Nanobody replacements against a HigA family antidote protein

The surface this nanobody covers is built from two helical stretches and their adjoining loops. One stretch is rich in acidic side chains, while the other mixes hydrophobic and neutral polar ones. Both belong to our target, an addiction module antidote protein of the HigA family.

Target sequence: MLKRNLPPVHPGEILREDYINEHNLTITEVAEGLGIARANLSAIVNGRAGISPEMAVKLAEAFGNTPQFWGNLQKNYELWHAERTVNRSKIRHFWEEWKSVQPT

Starting nanobody: QVQLQESGGGLVQAGGSLRLSCTYSGQRIGNPLMGWFRQAPGKERETVATIFRGTGYTQYADAVKGRFTISRDNAKDTVYLEMNSLKPEDTAVYYCASGTDLLYNPEYANWGQGTQVTVSS

The predicted pose of the binder on its target:
């Protein structure tokens, strides 16, 4: 039984809309505050680059959350896409025979 | 700095439905995330659902996916939790929360007083 999931929003969109725009900040101001090139931040907020562990630490400091918050948003996004693209039908089951119904 | 007021809790039979509301007042800056949490007697508080105010992006605990829906009405500063197909296991005090994180930094979140939901079998 295939569980239906909504596609996750790219973490860069959450950063842009909920943290930067919410605080009436500019990409330039935030990049300066993070100590990074504006182009690097632009790539993230436009969905062209992911949030690395190092960036997660910087964002957590800047916005008062945790590196795990940003890291898990990125991981959930990546896992959702990987689960839709990886062909599991030829993957060996090493321990126990799997049931044919997907867990929920 | 902010106040959260839950409403809509009560007693309902298994299989029934209930809608919780949480009204936010106070400073919006620094509170991009709102959510619902629950705590059953003798158990740790657990995440139920969260929503980002701007994007509307939602996340759900596995136990409630497909049965519960979180939504927001930013014009009314209100977040809702629509609970369908309720089970006795859903019995708990439900708390509304807001903040920058909620999941990994809960001591800095703003919390409501809670509303009791009781699902009878």
């Amino acid at each position: 039984m295939l569980k239906r999931n909504l596609p996750p929003v790219h973490p860069g969109e959450i950063l842009r809309e909920d943290y930067i725009n919410e605080h009436n900040l500019t990409i330039t101001e935030v990049a300066e505050g993070l100590g990074i090139a504006r182009a690097n931040l632009s790539a993230i907020v436009n969905g062209r680059a992911g949030i690395s562990p190092e960036m997660a630490v910087k964002l957590a400091e800047a916005f008062g959350n945790t590196p795990q918050f940003w890291g898990n948003l990125q991981k959930n996004y990546e896992l959702w896409h990987a689960e839709r693209t990886v062909n599991r039908s030829k993957i060996r089951h090493f321990w126990e025979e799997w049931k044919s119904v997907q867990p929920t | 700095q902010v106040q959260l007021q839950e409403s809509g809790g009560g007693l309902v039979q298994a299989g029934g439905s209930l809608r919780l509301s949480c009204t936010y007042s106070g400073q919006r800056i620094g509170n991009p995330l709102m959510g619902w949490f629950r705590q059953a007697p003798g158990k740790e508080r657990e995440t139920v659902a969260t929503i980002f105010r701007g994007t509307g992006y939602t996340q759900y605990a596995d136990a409630v996916k497909g049965r519960f829906t979180i939504s927001r009405d930013n014009a009314k500063d209100t977040v809702y939790l629509e609970m369908n197909s309720l089970k006795p296991e859903d019995t708990a005090v439900y708390y509304c929360a807001s903040g920058t994180d909620l999941l990994y930094n809960p001591e800095y979140a703003n919390w409501g007083q809670g509303t009791q939901v009781t699902v009878s079998s």

Numbering is sequential along each chain, with no antibody scheme applied. Of the binder's three loops, CDR1 lies by target Asp18, Tyr19 and His23, CDR2 reaches from target Pro8 to Tyr19 and across to Phe69, and CDR3 lies mainly along target Gly64 to Asn72. All structures and binding effects here are computed estimates that experiments would have to confirm. Each mutant is made from, and compared with, the best design so far, called the incumbent.

1. Consider p.Gly54Glu + p.Tyr57His + p.Asp101Gln. The binder's Gly54 backbone hydrogen-bonds to target Asp18, Tyr57 rests on target Pro8, Val9 and Ile14, and Asp101 hydrogen-bonds to target Thr66. Does this mutant raise, lower, or preserve binding? Prediction: It lowers it greatly, and the starting design stays. His57 and Gln101 keep the old contacts, but Glu54 brings a negative charge close to target Glu22. Repulsion is a plausible contributor.

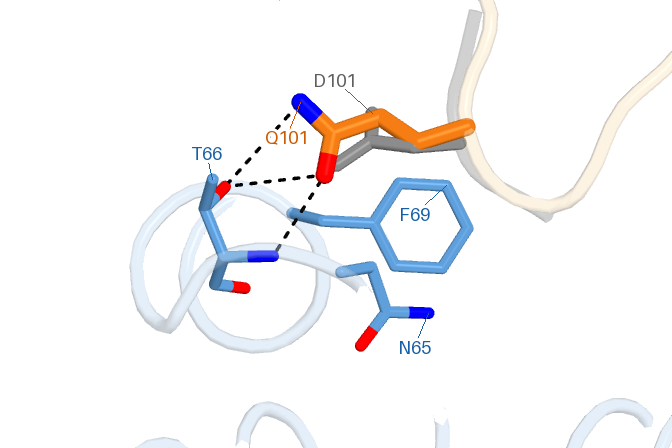
Binder p.Asp101Gln by target Asn65, Thr66 and Phe69, with the old side chain gray, the new one orange and target residues blue. In every panel, a dashed line is a polar contact in that particular model; only those that persist from model to model count as bonds in the text.

2. Binder Gly54 offers target Asp18 only a backbone hydrogen bond, and Asn105 touches target Thr66. Does p.Gly54Lys + p.Asn105Arg sacrifice binding strength? Prediction: No, strength improves, and both replacements are carried forward. Lys54 keeps the backbone bond and lies against target Glu17 and Asp18, while Arg105 still touches target Thr66. Binder Phe52 also gains target Leu73. A positive charge probably suits the acidic helix, though neither replacement is tested alone.

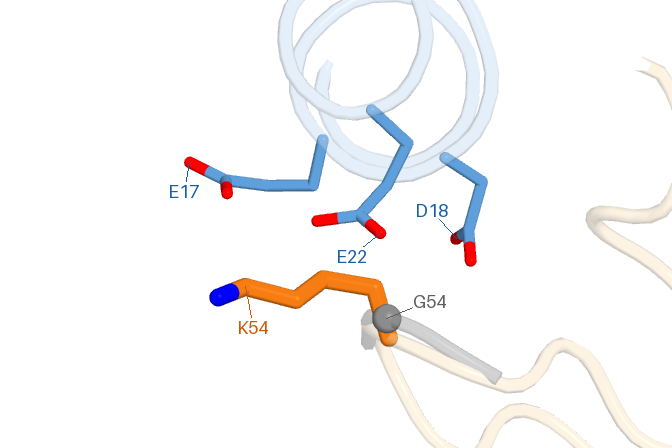
Binder p.Gly54Lys by target Glu17, Asp18 and Glu22.

3. Binder Ile29 touches target His23, Phe52 sits among target Ile14, Asp18, Tyr19, Phe69 and Leu73, and Tyr57 covers target Pro8 and Val9. Would p.Ile29Asp + p.Phe52Trp + p.Tyr57His be a step backward? Prediction: Yes, binding worsens sharply. The mutant cannot be placed reliably on the target, so there are no new contacts to read. Tryptophan may be too large for the space phenylalanine fills.

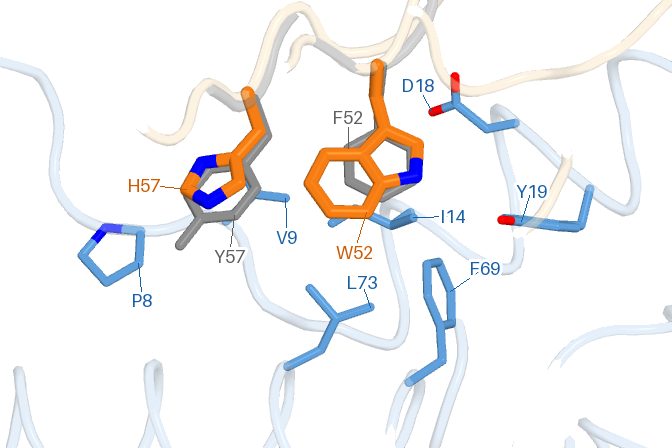
Binder p.Phe52Trp + p.Tyr57His by target Pro8, Val9, Ile14 and Phe69.

4. Binder Leu33 only grazes target Phe69, and Lys54 lies against target Glu17 and Asp18. Should we expect p.Leu33Tyr + p.Lys54Asp to boost binding? Prediction: No, expect a steep decline. Tyr33 makes fuller contact with target Phe69, but Asp54 sits near the like charges of target Asp18 and Glu22. As with glutamate earlier, the acidic helix appears to repel an acid at this position.

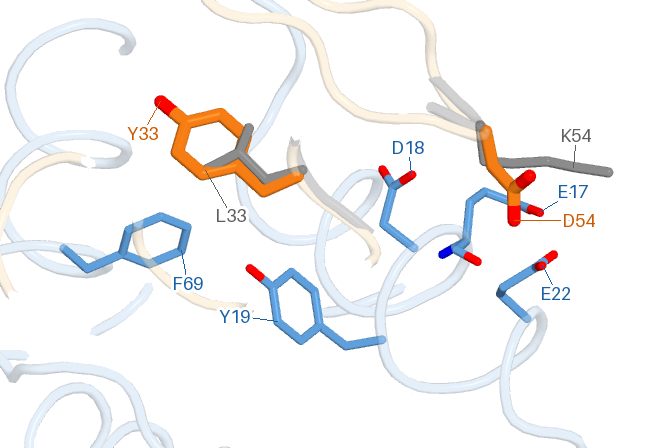
Binder p.Leu33Tyr + p.Lys54Asp by target Glu17, Asp18, Glu22 and Phe69.

5. Consider p.Gly30Ala + p.Tyr57Leu + p.Tyr104Pro. The binder's Gly30 backbone bonds to target His23, Tyr57 covers a hydrophobic patch, and Tyr104 lies on target Thr66, Gln68 and Phe69 while hydrogen-bonding to Asn72. Does binding rise, fall, or hold? Prediction: It falls a long way. No dependable bound arrangement emerges. Losing both aromatic rings could strip away much of the packing, and proline may also distort CDR3.

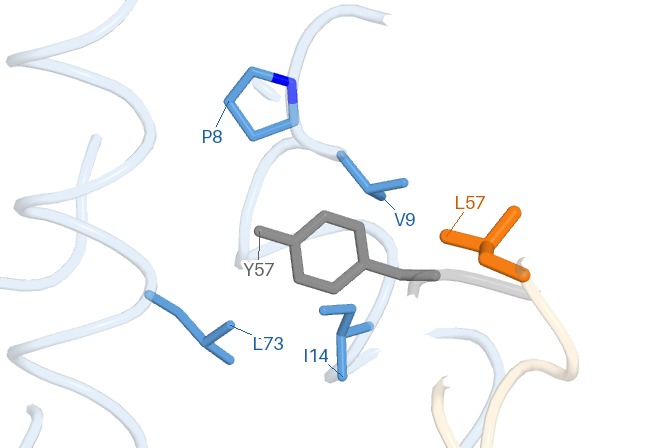
Binder p.Tyr57Leu by target Pro8, Val9, Ile14 and Leu73.

6. Binder Asp101 hydrogen-bonds to both backbone and side chain of target Thr66, and Tyr104 to target Asn72. Does p.Asp101Val + p.Tyr104Gly sacrifice binding strength? Prediction: Yes, a great deal of it. The nanobody shifts, with Val101 meeting target Tyr19 and Gly104 scarcely reaching target Gly64 and Asn65. Binder Ile29 and Gly30 let go of target His23. The original pair probably helps set the orientation of the whole binder.

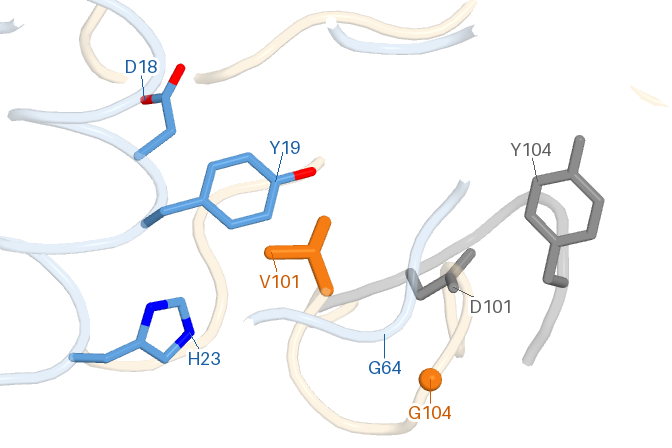
Binder p.Asp101Val + p.Tyr104Gly by target Tyr19, His23 and Gly64, with the old binder overlaid on the new pose.

7. Binder Phe52 bridges both target helices, Thr55 hydrogen-bonds to target Asp18, and Thr58 has no lasting contact. Would p.Phe52Tyr + p.Thr55Asn + p.Thr58Tyr be a step backward? Prediction: Yes, a large one. The modelled complex is too uncertain to show why. One possibility is that the hydroxyl of Tyr52 fits poorly among largely hydrophobic neighbours.

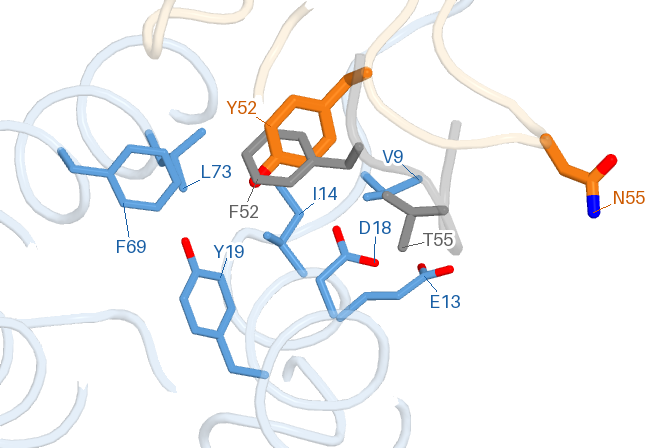
Binder p.Phe52Tyr + p.Thr55Asn by target Glu13, Ile14, Asp18 and Phe69.

8. Binder Gly30 bonds to target His23, Thr100 hydrogen-bonds to target Tyr19, Phe63 and Asn65, and Leu103 makes no consistent contact. Should we expect p.Gly30Lys + p.Thr100Asn + p.Leu103Asp to boost binding? Prediction: Yes, a boost is likely, and this mutant becomes the incumbent. Asn100 now bonds to target Tyr19 through both side chain and backbone, and still bonds to target Asn65 and the Phe63 backbone. Lys30 trades the backbone bond for packing against target Glu22 and His23, while Asp103 finds no partner. The amide at 100, both donor and acceptor, may suit this polar site, but its share is not isolated.

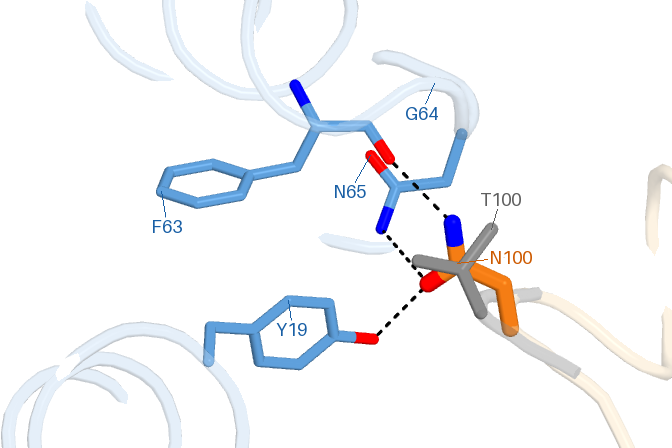
Binder p.Thr100Asn by target Tyr19, Phe63, Gly64 and Asn65.

9. Consider p.Lys30Arg + p.Pro32Glu + p.Leu33His + p.Tyr104Ile. Binder Lys30 touches target Glu22 and His23, Pro32 rests on target Asp18 and Tyr19, and Leu33 and Tyr104 both meet target Phe69. Is binding raised, lowered, or preserved? Prediction: It is lowered. Arg30 disengages, His33 hardly reaches target Phe69, and Ile104 cannot keep the hydrogen bond to target Asn72. Glu32 bonds to target His23 and binder Arg28 forms a salt bridge with target Glu22, but these gains apparently do not cover the losses.

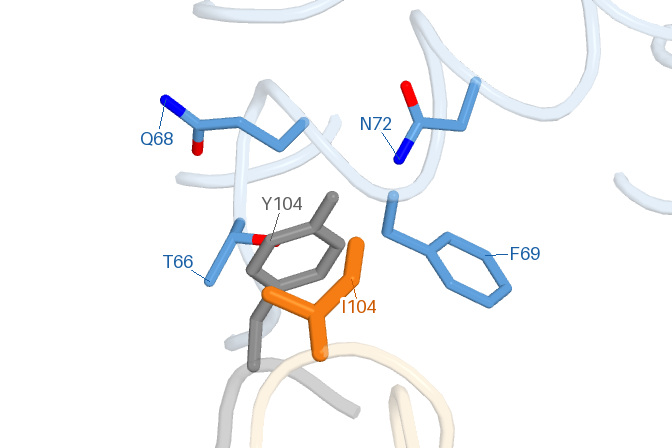
Binder p.Tyr104Ile by target Thr66, Gln68, Phe69 and Asn72.

10. Binder Leu33 leans on target Phe69, and Asn100 bonds to target Tyr19, Phe63 and Asn65. Does p.Leu33Asp + p.Asn100Gln sacrifice binding strength? Prediction: Yes, severely. With no trustworthy placement, we can only infer a cause. A carboxylate is costly to bury against an aromatic ring, and glutamine's extra carbon may carry the amide past its partners.

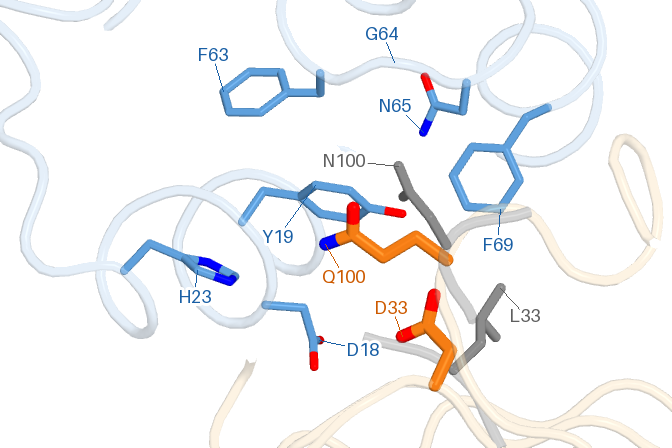
Binder p.Leu33Asp + p.Asn100Gln, overlaid on the earlier design's pose, by target Tyr19, Phe63, Asn65 and Phe69.

11. Binder Leu33, Phe52 and Tyr104 all touch target Phe69, while Asn100 holds its polar network nearby. Would p.Leu33Met + p.Phe52Tyr + p.Asn100Asp + p.Tyr104Phe set this binder back? Prediction: Yes, binding worsens greatly. Met33 keeps target Phe69, but Tyr52 loses target Leu73, Asp100 retains only its backbone bond to target Tyr19, and Phe104 touches target Asn72 without a hydrogen bond. Similar shapes seem insufficient when hydrogen-bond donors disappear.

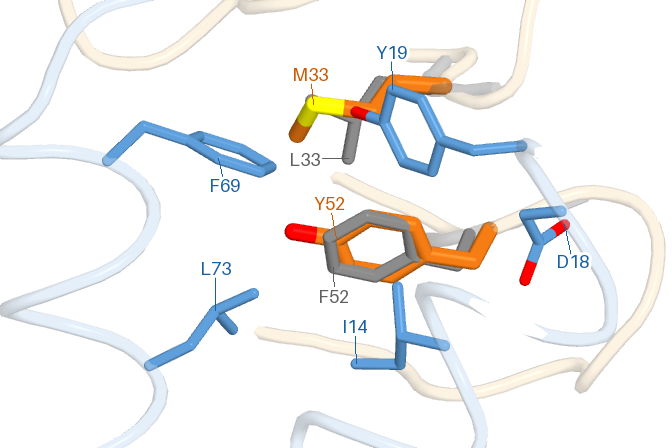
Binder p.Leu33Met + p.Phe52Tyr by target Ile14, Asp18, Phe69 and Leu73.

12. Binder Lys30 and Pro32 lie along the acidic helix, Phe52 reaches target Leu73, and Tyr104 bonds to target Asn72. Should we expect p.Lys30Gln + p.Pro32Leu + p.Phe52Tyr + p.Tyr104Trp to boost binding? Prediction: No, expect a large decline. Leu32 keeps proline's partners, but Gln30 has no stable contact, Tyr52 again loses target Leu73, and Trp104 lacks the bond to target Asn72. The last two losses echo the previous mutant, which suggests they matter.

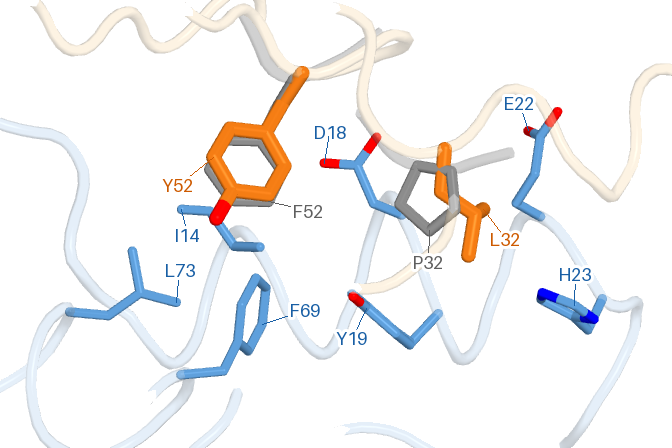
Binder p.Pro32Leu + p.Phe52Tyr by target Asp18, Tyr19, Phe69 and Leu73.

13. Consider p.Leu33Tyr + p.Phe52His + p.Tyr57Arg + p.Tyr104Phe. Binder Leu33, Phe52 and Tyr104 surround target Phe69, and Tyr57 covers target Pro8, Val9 and Ile14. Does this raise, lower, or preserve binding? Prediction: It lowers it drastically. No convincing complex is found. Polar histidine and charged arginine are probably poor substitutes on such hydrophobic ground.

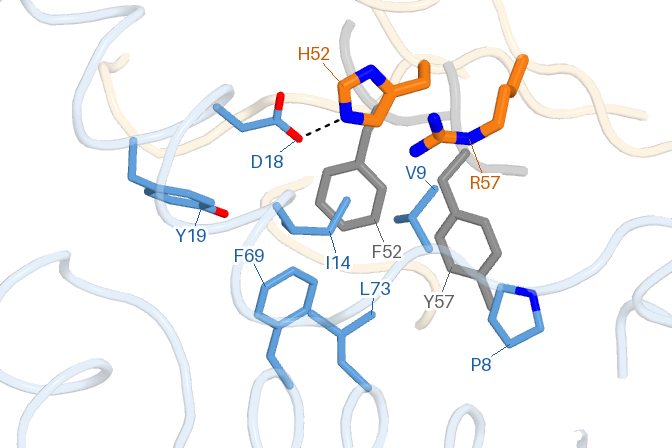
Binder p.Phe52His + p.Tyr57Arg by target Pro8, Val9, Ile14 and Phe69.

14. Binder Lys30 contacts target Glu22 and His23, and Pro32 contacts target Asp18 and Tyr19. Does p.Lys30Tyr + p.Pro32Leu sacrifice binding strength? Prediction: Yes, heavily. Tyr30 finds no steady partner, Leu32 keeps only target Tyr19, and binder Leu33 slips off target Phe69. Elsewhere, binder Lys54 gains a salt bridge to target Glu17 and binder Gln59 a hydrogen bond to target Asn76. Proline's rigidity may be worth more, by holding CDR1 in shape.

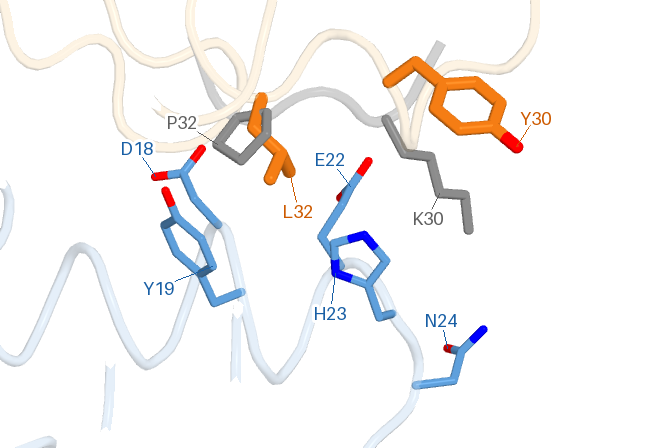
Binder p.Lys30Tyr + p.Pro32Leu by target Asp18, Tyr19, Glu22 and His23.

15. Binder Thr55 sits against target Glu13, Ile14 and Glu17 and bonds to Asp18, while binder Asp101 bonds to target Thr66. Would p.Thr55Lys + p.Asp101Lys be a step backward? Prediction: Yes, binding becomes far weaker. The binder's position is left unresolved. Lysine at 101 cannot accept hydrogen bonds as aspartate does, and at 55 it may be too long despite the acidic surroundings.

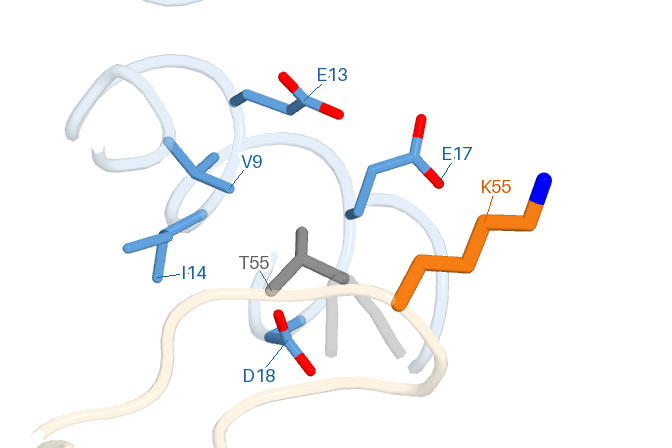
Binder p.Thr55Lys, overlaid on the earlier design's pose, by target Glu13, Ile14, Glu17 and Asp18.

16. Binder Lys30 touches target Glu22 and His23, Leu33 meets target Phe69, Thr55 bonds to target Asp18, and Thr58 has no regular partner. Should we expect p.Lys30Gly + p.Leu33Ile + p.Thr55Ala + p.Thr58Pro to boost binding? Prediction: Yes, a boost is likely, and all four replacements enter the incumbent. Gly30 regains its backbone bond to target His23, which binder Ile29 touches again, and Ile33 keeps target Phe69. Ala55 gives up the side-chain bond but retains target Ile14 and the backbone bond to target Asp18. Pro58 makes no steady contact and might stiffen CDR2. Restored CDR1 contacts may help, though no single replacement can take the credit.

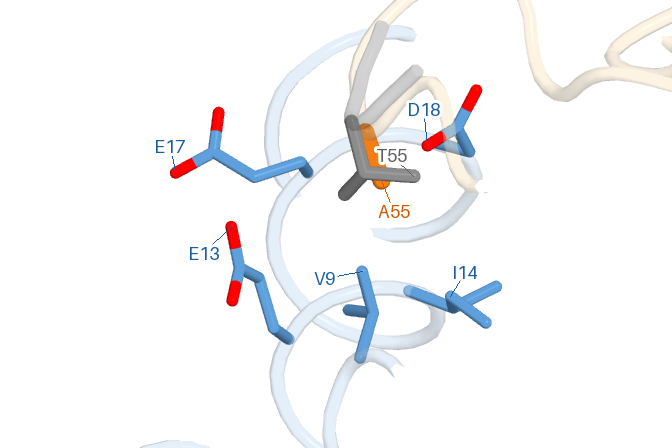
Binder p.Thr55Ala by target Glu13, Ile14, Glu17 and Asp18.

17. Consider p.Tyr57Phe + p.Asn100Leu + p.Tyr104Phe. Binder Tyr57 rests on target Pro8, Val9 and Leu73, Asn100 bonds to target Tyr19, Phe63 and Asn65, and Tyr104 to target Asn72. Does binding rise, fall, or hold? Prediction: It falls sharply. Phe57 stays on the hydrophobic patch, but Leu100 touches target Gly64 and Asn65 with no side-chain hydrogen bonds, and Phe104 loses steady contact altogether. CDR3 seems to need its polar groups.

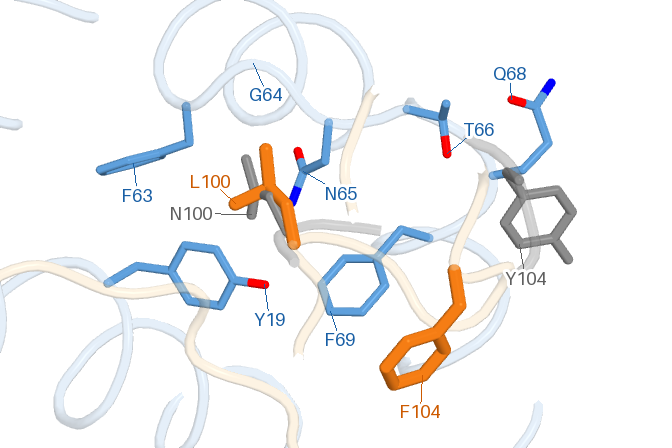
Binder p.Asn100Leu + p.Tyr104Phe by target Tyr19, Asn65, Gln68 and Phe69.

18. Binder Phe52 nestles among target Ile14, Asp18, Phe69 and Leu73, and Ala55 touches target Ile14. Does p.Phe52Arg + p.Ala55Glu sacrifice binding strength? Prediction: Yes, a great deal, and the incumbent stands. No reliable binding geometry emerges. Arginine would probably bury a charge among hydrophobic residues, while glutamate would face the acidic helix.

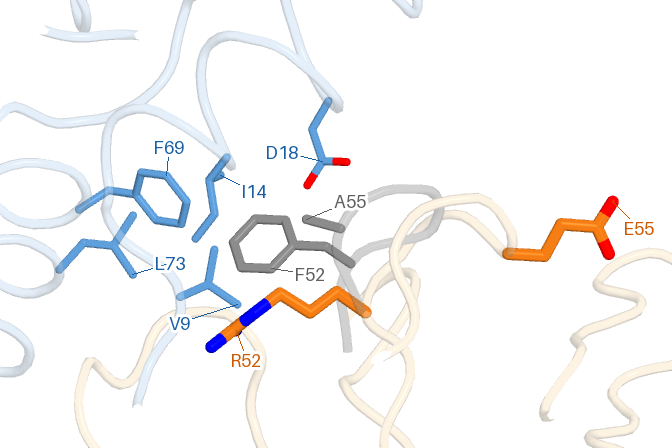
Binder p.Phe52Arg + p.Ala55Glu by target Ile14, Asp18, Phe69 and Leu73.

The best design overall is mutant 16, which has a confidently modelled interface and is predicted to bind far better than the start. It carries p.Leu33Ile + p.Gly54Lys + p.Thr55Ala + p.Thr58Pro + p.Thr100Asn + p.Leu103Asp + p.Asn105Arg, with position 30 back at glycine.

Final sequence: QVQLQESGGGLVQAGGSLRLSCTYSGQRIGNPIMGWFRQAPGKERETVATIFRKAGYPQYADAVKGRFTISRDNAKDTVYLEMNSLKPEDTAVYYCASGNDLDYRPEYANWGQGTQVTVSS

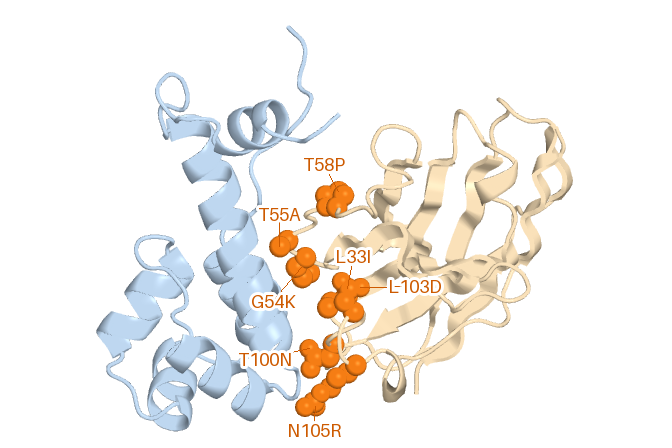
The whole final complex, with the target pale blue, the binder pale orange and side chains that differ from the start as orange spheres.

What, then, does this target want from a binder? Every mutant combines replacements, so preferences at single positions are inferences. At the centre, the predictions favor hydrophobic packing: binder Phe52 against target Ile14, Phe69 and Leu73, Tyr57 over target Pro8 and Val9, and an aliphatic residue such as Ile33 beside target Phe69. Along the acidic helix they favor a positive Lys54, a small residue at 55, and Pro32, with the binder's backbone bonding to target Asp18 and His23. In CDR3 they favor well-placed hydrogen bonds: binder Asn100 to target Tyr19, Phe63 and Asn65, Asp101 to target Thr66, and Tyr104 to target Asn72.

The predictions argue against acids at binder position 54, long charged side chains at 55, and polar or charged residues at 33. Every mutant that replaces binder Pro32, Phe52, Tyr57, Asp101 or Tyr104 is predicted to bind worse, so even adding a hydroxyl at 52 or removing one at 104 deserves caution.